# Fitting an antibody to a Flavobacterium helix-turn-helix protein

A methionine on a helix offered a hydrophobic foothold in an otherwise largely polar site. It belonged to the target, a Cro/C1-type HTH DNA-binding domain-containing protein from Flavobacterium.

Target sequence: MQSELDNIKETLTERIRILFMEQHNGNKLQFAKKVGCDEKTLRLVFDKNQGMTMNLFFKIAHALKVEPSELIKDLKIDFENDI

Starting antibody Fv: VH: DVQLQESGPSLVKPSQTLSLTCSVTGDSITNIGLSWIRKFPGNRLEYMGYVLSNGKVLYNPSLKSRISITRDTSKNQYYLDLNSVTTEDTATYYCANGDLDYWGQGTLVTVSA VL: DIVLTQSPATLSVTPGNSVSLSCRASQSIREELHWYQQKSHESPRLLIKYADELESGIPSRFRGRGRGTRFRLSINSVETEDFGMYFCQQGIVFPYTFGGGTKLEIK

Folding the sequences together gives this model.
Amino acid sequence: MQSELDNIKETLTERIRILFMEQHNGNKLQFAKKVGCDEKTLRLVFDKNQGMTMNLFFKIAHALKVEPSELIKDLKIDFENDI
Amino acid sequence: DVQLQESGPSLVKPSQTLSLTCSVTGDSITNIGLSWIRKFPGNRLEYMGYVLSNGKVLYNPSLKSRISITRDTSKNQYYLDLNSVTTEDTATYYCANGDLDYWGQGTLVTVSA
Amino acid sequence: DIVLTQSPATLSVTPGNSVSLSCRASQSIREELHWYQQKSHESPRLLIKYADELESGIPSRFRGRGRGTRFRLSINSVETEDFGMYFCQQGIVFPYTFGGGTKLEIK
């Protein structure tokens, strides 16, 4: 269901937000520059729960100095829900 | 709905530590961020610190040597300690969630000899 | 720290008239400006986020605009419950900062 997808996205973006706040002390301009995106792009992902492209996802992981697998670790998709 | 309420003494002497509690209901504090903000006489607002949902704190550098923010997840409470206060620390102290759309009612703390 | 300068400091208006409040940032904050209302003996109330996004439950007579360093809050046809303090706040670089406020008062 759409709400299950929204929950997964919210969990992922919260993991990213925590790392961002820890590493960049809440400096959105600095983080956007390191990612290689506009600050508005981060706003849409973090505050509007907008999905991100795989390219953006890898750029974020690179900027945070974490393996992409660590960001998605233990995210569960229930393939049998929504029936 | 999240509800926040500040509590603590209304009068503190200079050089002492100002200690406040923010009690949260309606959600676990492990699910939200929290801000401490104060309003001085004359309507100046100052952002004091931001607590992440994992408990890490970002402090305003202007306060960094004097401020400590902690929490107790079992009591669903946050704690603010401000050391070595002066009369310039007289203000109304608020706690608010990370998005600043839910605020406590505020508590006035007067620092006076 | 990013300095936000609000003007005017006080704005006197007769109910029914419209007003515009200014907030100017010392450097570009893109759209990361938020507006709050604080009435006497109340806590701040979020009105507008991200320069122009009206918060749920806020009357449509409130409107925000701006980008970069210059922002405005407009109130069309001011009502008696609108009198009080208005603050802008930047959310782009920690520590987040507030403007000095504009007091909206009855003529």
């Amino acid at each position: 269901m759409q709400s299950e997808l929204d929950n997964i996205k919210e969990t992922l973006t919260e993991r990213i937000r925590i790392l961002f706040m820890e590493q960049h002390n809440g400096n959105k301009l600095q983080f956007a520059k390191k990612v290689g995106c506009d600050e508005k792009t981060l706003r849409l992902v973090f505050d509007k729960n907008q999905g991100m492209t795989m390219n953006l996802f890898f750029k974020i992981a690179h900027a945070l100095k974490v393996e992409p697998s660590e960001l998605i670790k233990d995210l569960k998709i229930d393939f049998e829900n929504d029936i | 709905d999240v509800q926040l309420q500040e509590s603590g003494p209304s009068l503190v002497k200079p050089s002492q530590t100002l200690s406040l509690t923010c009690s949260v209901t309606g959600d676990s504090i492990t699910n939200i961020g929290l801000s401490w903000i104060r309003k001085f006489p004359g309507n100046r607002l100052e952002y004091m610190g931001y607590v992440l949902s994992n408990g890490k704190v970002l402090y305003n550098p202007s306060l960094k040597s004097r401020i400590s923010i902690t929490r107790d997840t079992s009591k669903n409470q946050y704690y603010l300690d401000l050391n070595s206060v002066t009369t310039e620390d007289t203000a109304t102290y608020y706690c608010a969630n990370g998005d600043l759309d839910y605020w406590g009612q505020g508590t006035l703390v007067t620092v006076s000899a | 720290d990013i300095v936000l300068t609000q003007s005017p400091a006080t704005l006197s208006v007769t109910p029914g008239n419209s007003v515009s409040l200014s907030c100017r940032a010392s450097q570009s904050i893109r759209e990361e400006l938020h507006w709050y209302q604080q009435k006497s003996h109340e806590s701040p109330r979020l009105l507008i986020k991200y320069a122009d996004e009206l918060e749920s439950g806020i009357p449509s007579r409130f409107r925000g605009r701006g980008r970069g360093t210059r922002f405005r809050l407009s109130i069309n046809s001011v009502e008696t419950e609108d009198f009080g303090m208005y603050f802008c706040q930047q959310g782009i670089v920690f520590p987040y900062t507030f403007g000095g406020g504009t007091k909206l008062e009855i003529k």

All structures and binding effects described here were computed, and none was measured. Antibody residues carry the label HC (heavy chain) or LC (light chain), and unlabelled residues are the target's. Numbering runs sequentially along each chain.

Initially, CDR-H2 gathered around Met21, CDR-L3 followed the stretch from Gly26 to Leu29, and the other LC loops faced charged residues from Asp38 to Lys48. Each candidate was built on the current lead, beginning with this starting design, and compared with it.

## 1. LC S28V + LC Y50D + LC G91D

LC Ser28 grazed Leu29, LC Tyr50 lay against Arg43 and hydrogen-bonded to Asp47, and the LC Gly91 backbone bonded to Lys28. Predicted affinity was essentially unchanged, so the current lead stayed.

LC Asp50 formed salt bridges with Arg43 and Lys48, and LC Asp91 with Lys28, while LC Val28 made no lasting contact. Repulsion between LC Asp50 and Asp47 may have offset the gains.

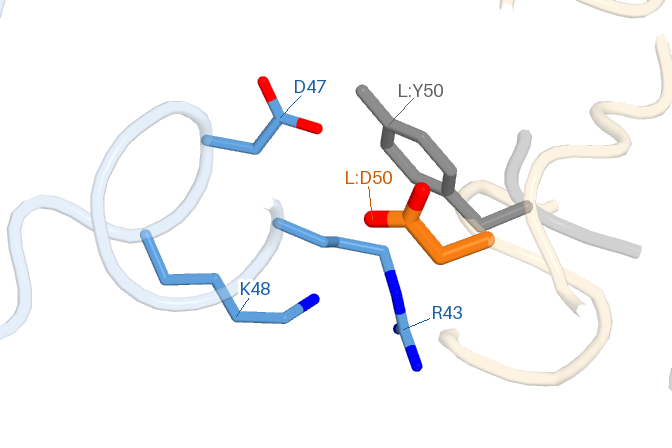
LC Y50D beside Arg43, Asp47 and Lys48, with the old side chain gray, the new one orange and target residues blue. Only one of the repeated predictions is pictured each time, with dashes for its possible hydrogen bonds; the text follows the consensus of the predictions, so the two can differ.

## 2. HC Y50A + LC E53Y + LC V93T

HC Tyr50 rested on Met21, LC Glu53 paired with Lys48, and LC Val93 touched Asn27. The mutations were expected to reduce affinity sharply.

No reliable complex emerged. Removing an aromatic ring from methionine was a plausible cost, though inseparable from the other changes.

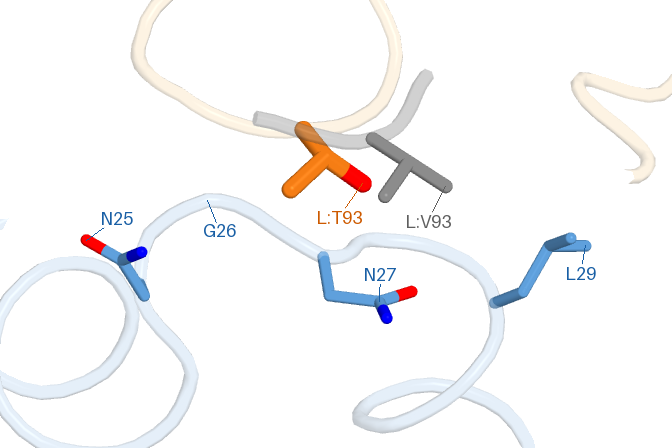
LC V93T near Asn27 and Leu29.

## 3. HC K56R + LC V93G

HC Lys56 leaned on Glu22, and LC Val93 on Asn27. By the model, this candidate was less likely to bind.

Its placement was uncertain. Arginine preserved the charge, whereas glycine removed a packing side chain and may have loosened CDR-L3.

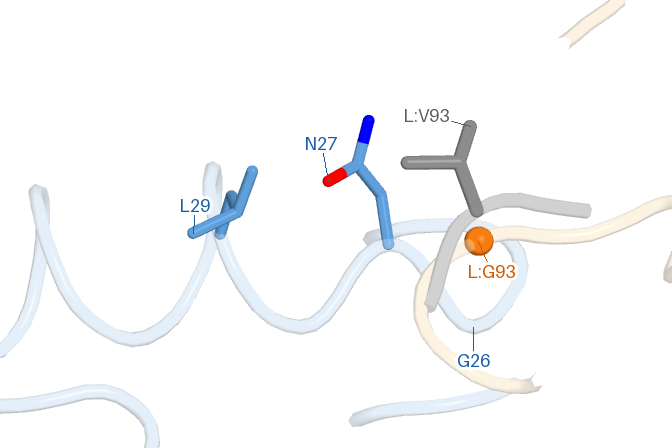
LC V93G beside Gly26, Asn27 and Leu29.

## 4. HC L58F + LC Y50F

HC Leu58 contacted Met21 and Asn25, while LC Tyr50 hydrogen-bonded to Asp47. The predicted effect was negative.

The new contacts could not be established. Losing the tyrosine hydroxyl or crowding Met21 with a ring could each have contributed.

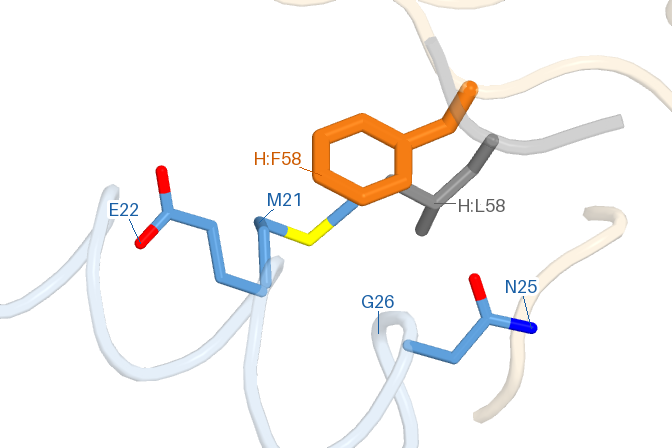
HC L58F near Met21 and Asn25.

## 5. HC K56G + LC E31Q

HC Lys56 lay against Glu22, and LC Glu31 sat near the similarly charged Glu39. The pair was expected to enhance affinity, and this candidate became the current lead.

HC Gly56 had no stable contact, LC Gln31 brushed Glu39 and Arg43, and LC Arg30 lost its salt bridge to Asp38. Relief of repulsion in this setting was one possible reason, and glycine's backbone freedom another.

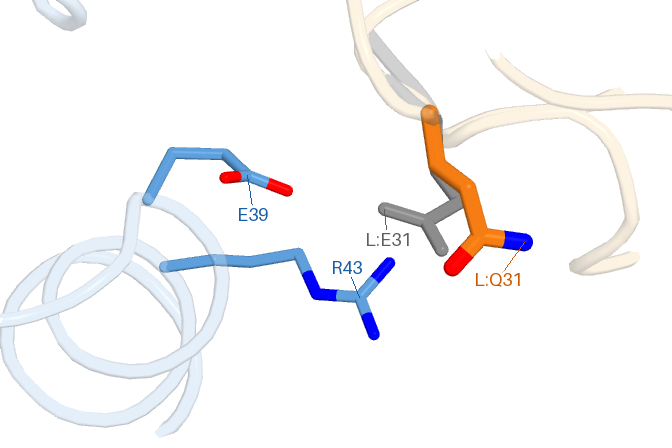
LC E31Q beside Glu39 and Arg43.

## 6. LC Y50D + LC V93A

LC Tyr50 contacted Arg43 and Asp47, and LC Val93 met Asn27. Predicted affinity was lower.

No dependable arrangement was found. Because LC Y50D had been tolerated in candidate 1, suspicion fell on the shortened valine, although the accompanying mutations differed.

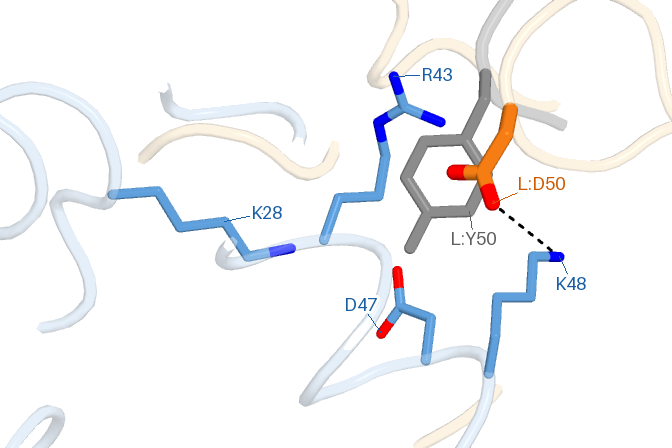
LC Y50D among Lys28, Arg43, Asp47 and Lys48.

## 7. LC R30F + LC V93P

LC Arg30 now rested against Glu39, with LC Val93 still on Asn27. These mutations were expected to hurt badly.

The model could not place the antibody securely. Proline may have distorted CDR-L3, and phenylalanine was probably a poor neighbor for a carboxylate.

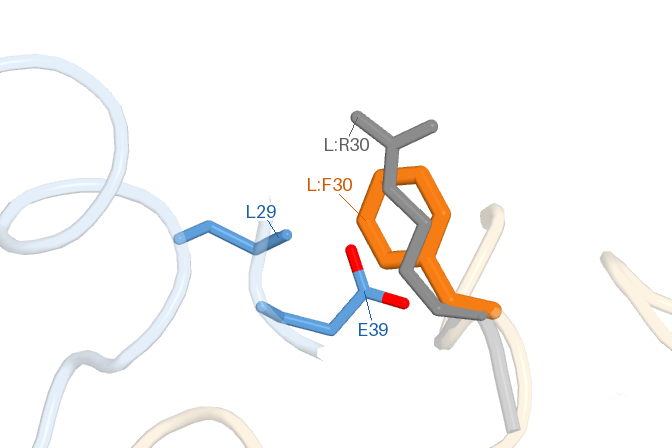
LC R30F near Leu29 and Glu39, with the variant overlaid on the earlier design's pose.

## 8. LC E53D + LC G91T + LC I92K

LC Glu53 bridged Arg43 and Lys48, and LC Gly91 lightly touched Lys28. LC Ile92 contacted Leu29 and shared a backbone hydrogen bond with Lys28. The predicted effect was strongly negative.

The binding geometry remained unresolved. A new lysine near Lys28, added bulk in place of glycine and a shorter acid were all possible liabilities.

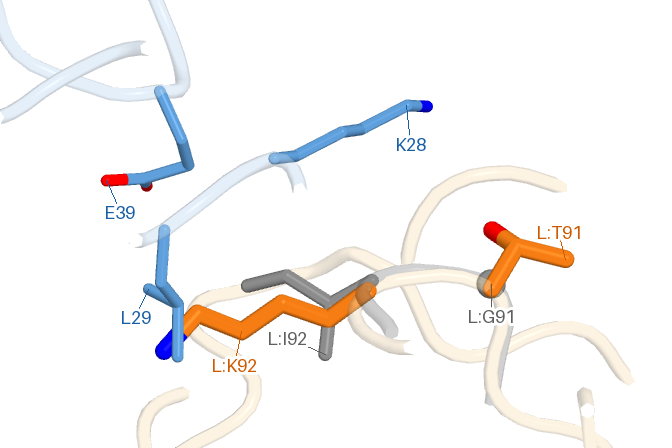
LC I92K + LC G91T near Lys28, Leu29 and Glu39, superimposed on the earlier design's pose.

## 9. HC Y50N + LC Y96D

HC Tyr50 pressed against Met21, while LC Tyr96 skimmed Met21 and Gly26. The model made this candidate far less likely to bind.

No trustworthy structure resulted. Exchanging both rings for small polar groups probably stripped hydrophobic cover from Met21, consistent with candidate 2.

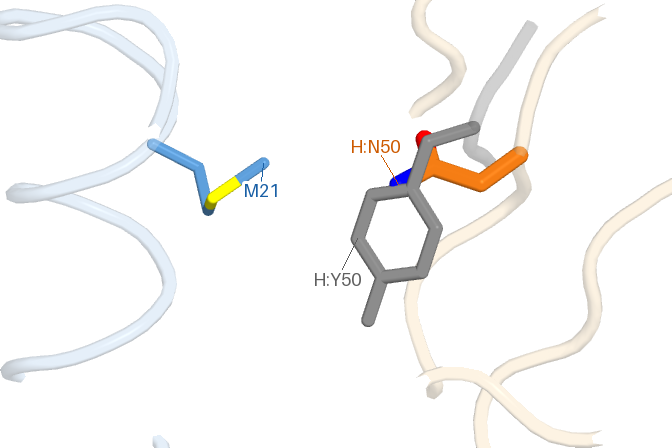
HC Y50N beside Met21.

## 10. HC L52Y + LC V93S

HC Leu52 touched Met21, and LC Val93 touched Asn27. Predicted affinity was much lower.

The contacts were uncertain. Tyrosine may have been too large beside Met21, or serine too small and polar to replace valine.

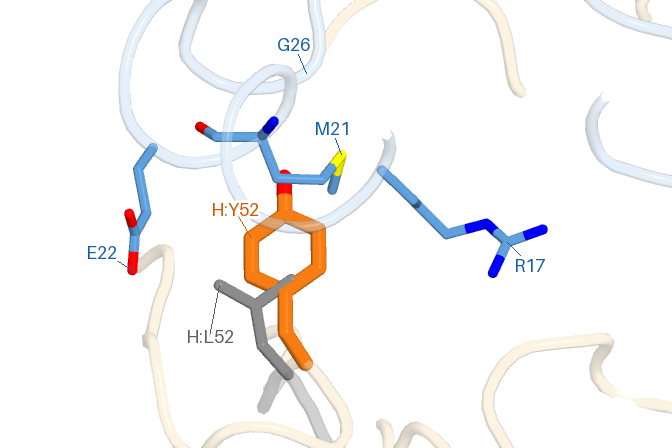
HC L52Y near Arg17, Met21 and Glu22, laid over the earlier design's pose.

## 11. HC S53V + LC S28V

HC Ser53 hydrogen-bonded to Glu14, while LC Ser28 only just reached Leu29. The combination was expected to reduce affinity.

HC Val53 lay against Glu14 and Ile18, HC Asn54 lost a hydrogen bond to Glu22, and LC Val28 remained peripheral. The added packing apparently failed to repay the lost polar bonds.

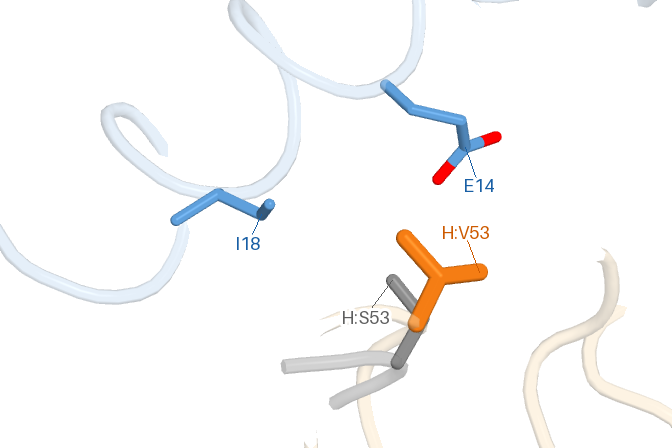
HC S53V beside Glu14 and Ile18.

## 12. LC R30E + LC E32D

LC Arg30 contacted Glu39, and LC Glu32 formed a salt bridge with Lys28. The predicted effect was positive, making this the current lead.

LC Glu30 hydrogen-bonded to the Glu39 backbone, and LC Asp32 kept the bridge to Lys28. Both acids lay near the negative charge of Glu39, so the new bond may have outweighed some repulsion.

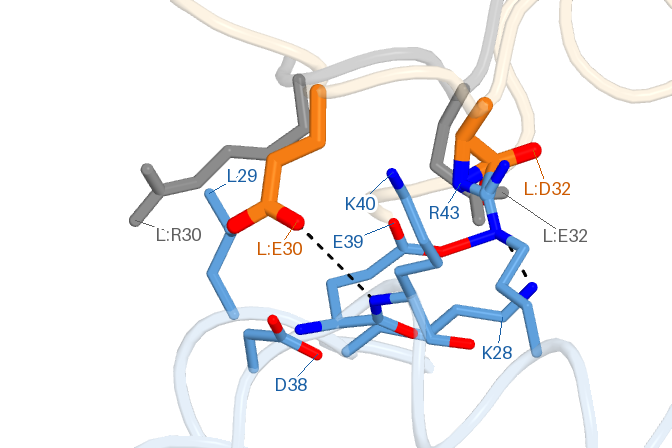
LC R30E + LC E32D around Lys28, Leu29 and Glu39.

## 13. LC Q31E + LC V93I

LC Gln31 brushed Glu39 and Arg43, and LC Val93 now contacted both Asn27 and Leu29. Predicted affinity hardly moved, and neither mutation was kept.

LC Glu31 gained a salt bridge to Arg43, while LC Ile93 retained only Asn27. Gain and loss may have cancelled.

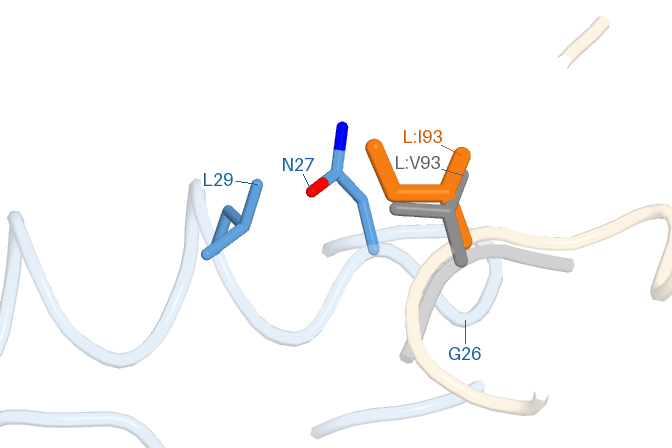
LC V93I near Gly26, Asn27 and Leu29.

## 14. LC E30I + LC I92P + LC F94V

LC Glu30, LC Ile92 and LC Phe94 hydrogen-bonded to the backbones of Glu39, Lys28 and Gly26, respectively. Replacing them was expected to hurt.

LC Pro92 and LC Val94 preserved their main-chain bonds, but LC Ile30 lost the bond to Glu39. The LC Gly91 bond to Lys28 and LC Tyr50 packing against Asp47 also disappeared. Together these losses probably explained the decline.

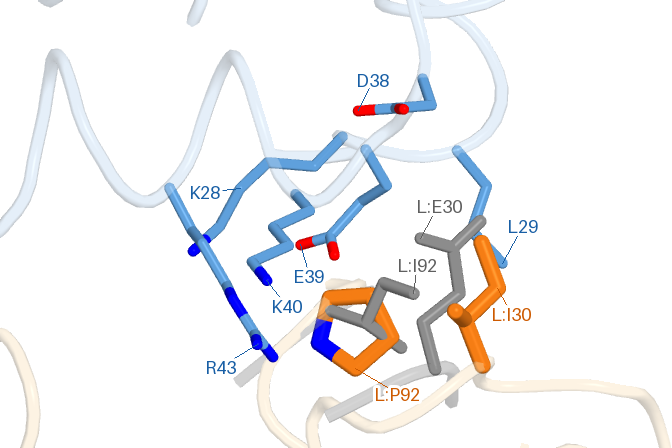
LC E30I + LC I92P around Lys28, Leu29 and Glu39.

## 15. LC I92M + LC V93P

LC Ile92 bonded to the Lys28 backbone and touched Leu29 and Glu39, while LC Val93 met Asn27 and Leu29. By the model, binding became much less likely.

No convincing complex formed. As in candidate 7, proline may have bent the loop away from its partner, though it was never tested alone.

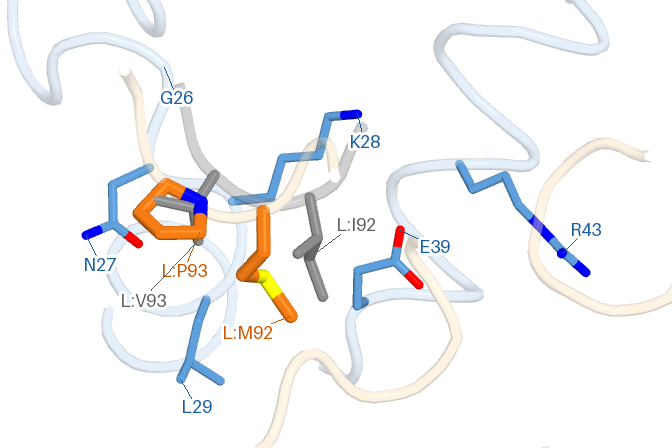
LC I92M + LC V93P beside Asn27, Lys28 and Leu29.

## 16. HC N31R + HC I32T + LC I29T

None of the three original residues touched the target consistently. Predicted affinity was higher, and this candidate became the current lead.

HC Arg31 reached Glu10 and formed a salt bridge, while neither threonine made lasting contact. The long, positive side chain offered the simplest explanation, but indirect help from the threonines remained possible.

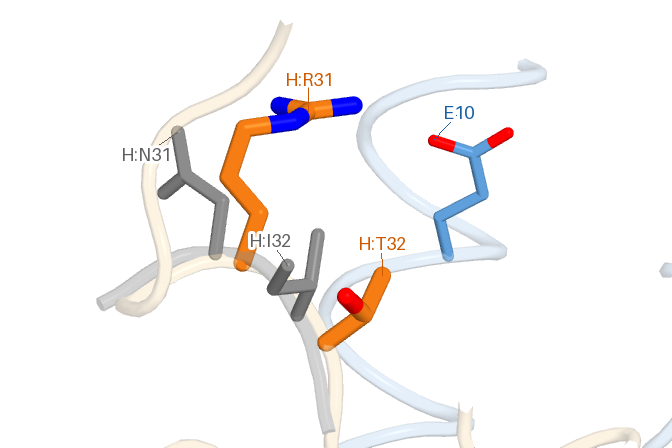
HC N31R + HC I32T with Glu10.

## 17. HC L52I + HC L58M

Both leucines lay against Met21, and HC Leu58 also met Asn25. The predicted effect was negative.

The replacements kept those contacts, and HC Ile52 added Ile18, so the contacts did not explain the result.

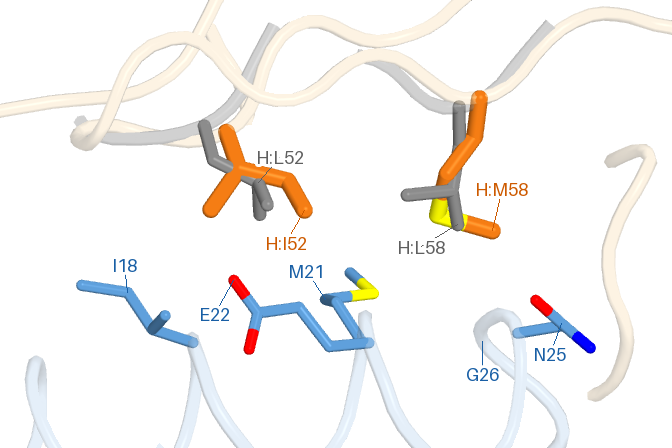
HC L52I + HC L58M around Ile18, Met21 and Asn25.

## 18. HC D101E + LC V93I

HC Asp101 had no persistent partner on the target, and LC Val93 contacted Asn27 and Leu29. The predicted effect was neutral, leaving the current lead in place.

HC Glu101 likewise found no partner, and LC Ile93 again kept only Asn27. Isoleucine, hydrophobic and branched like valine, appeared tolerable.

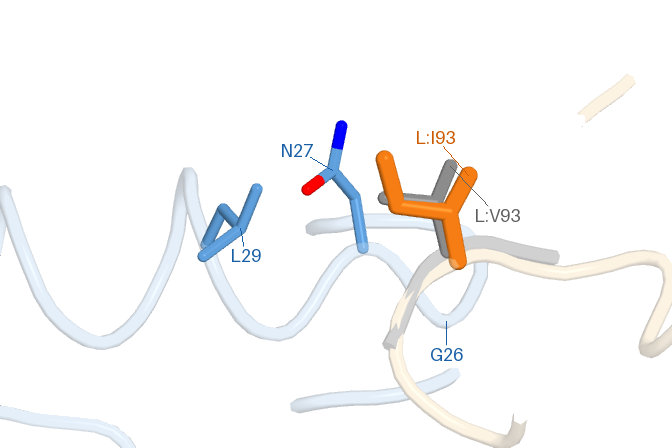
LC V93I beside Gly26, Asn27 and Leu29.

## The resulting design and the target's preferences

Candidate 16 was the best overall, carrying HC N31R + HC I32T + HC K56G and LC I29T + LC R30E + LC E31Q + LC E32D. Its predicted affinity was far higher than the starting design's, with moderate confidence in the modelled interface.

Final sequence: VH: DVQLQESGPSLVKPSQTLSLTCSVTGDSITRTGLSWIRKFPGNRLEYMGYVLSNGGVLYNPSLKSRISITRDTSKNQYYLDLNSVTTEDTATYYCANGDLDYWGQGTLVTVSA VL: DIVLTQSPATLSVTPGNSVSLSCRASQSTEQDLHWYQQKSHESPRLLIKYADELESGIPSRFRGRGRGTRFRLSINSVETEDFGMYFCQQGIVFPYTFGGGTKLEIK

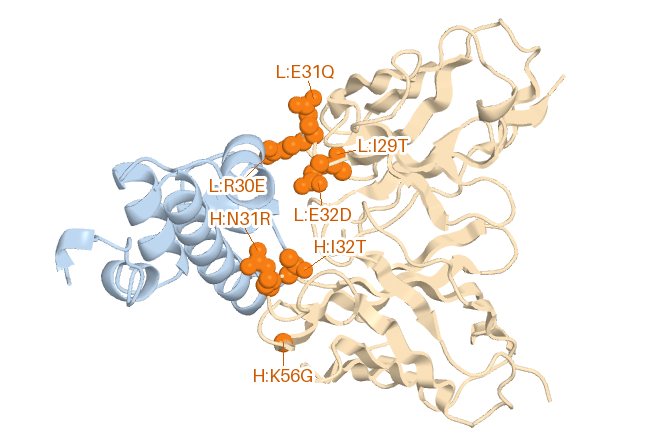
The final complex, with the target pale blue, the antibody pale orange and side chains that differ from the start as orange spheres.

Because mutations always came in groups, preferences at single positions remained inferences. Around Met21, the predictions favored aromatic HC Tyr50 with aliphatic HC Leu52 and HC Leu58. The acids along that helix were suited to positive or hydrogen-bonding partners: HC Arg31 for Glu10, HC Ser53 for Glu14 and HC Asn54 for Glu22.

On the LC side, the predictions favored acids at LC Asp32 for Lys28, LC Glu53 for Arg43 and Lys48, and LC Glu30 for the Glu39 backbone, with LC Tyr50 bonding to Asp47. They also favored a CDR-L3 that kept its backbone bonds to Gly26 and Lys28, with branched hydrophobic residues at LC positions 92 and 93. The changes to avoid, by the model, were shrinking or reshaping the side chains around Met21, giving up hydrogen bonds for nonpolar contact, and placing proline, a tiny residue or a polar one at LC position 93.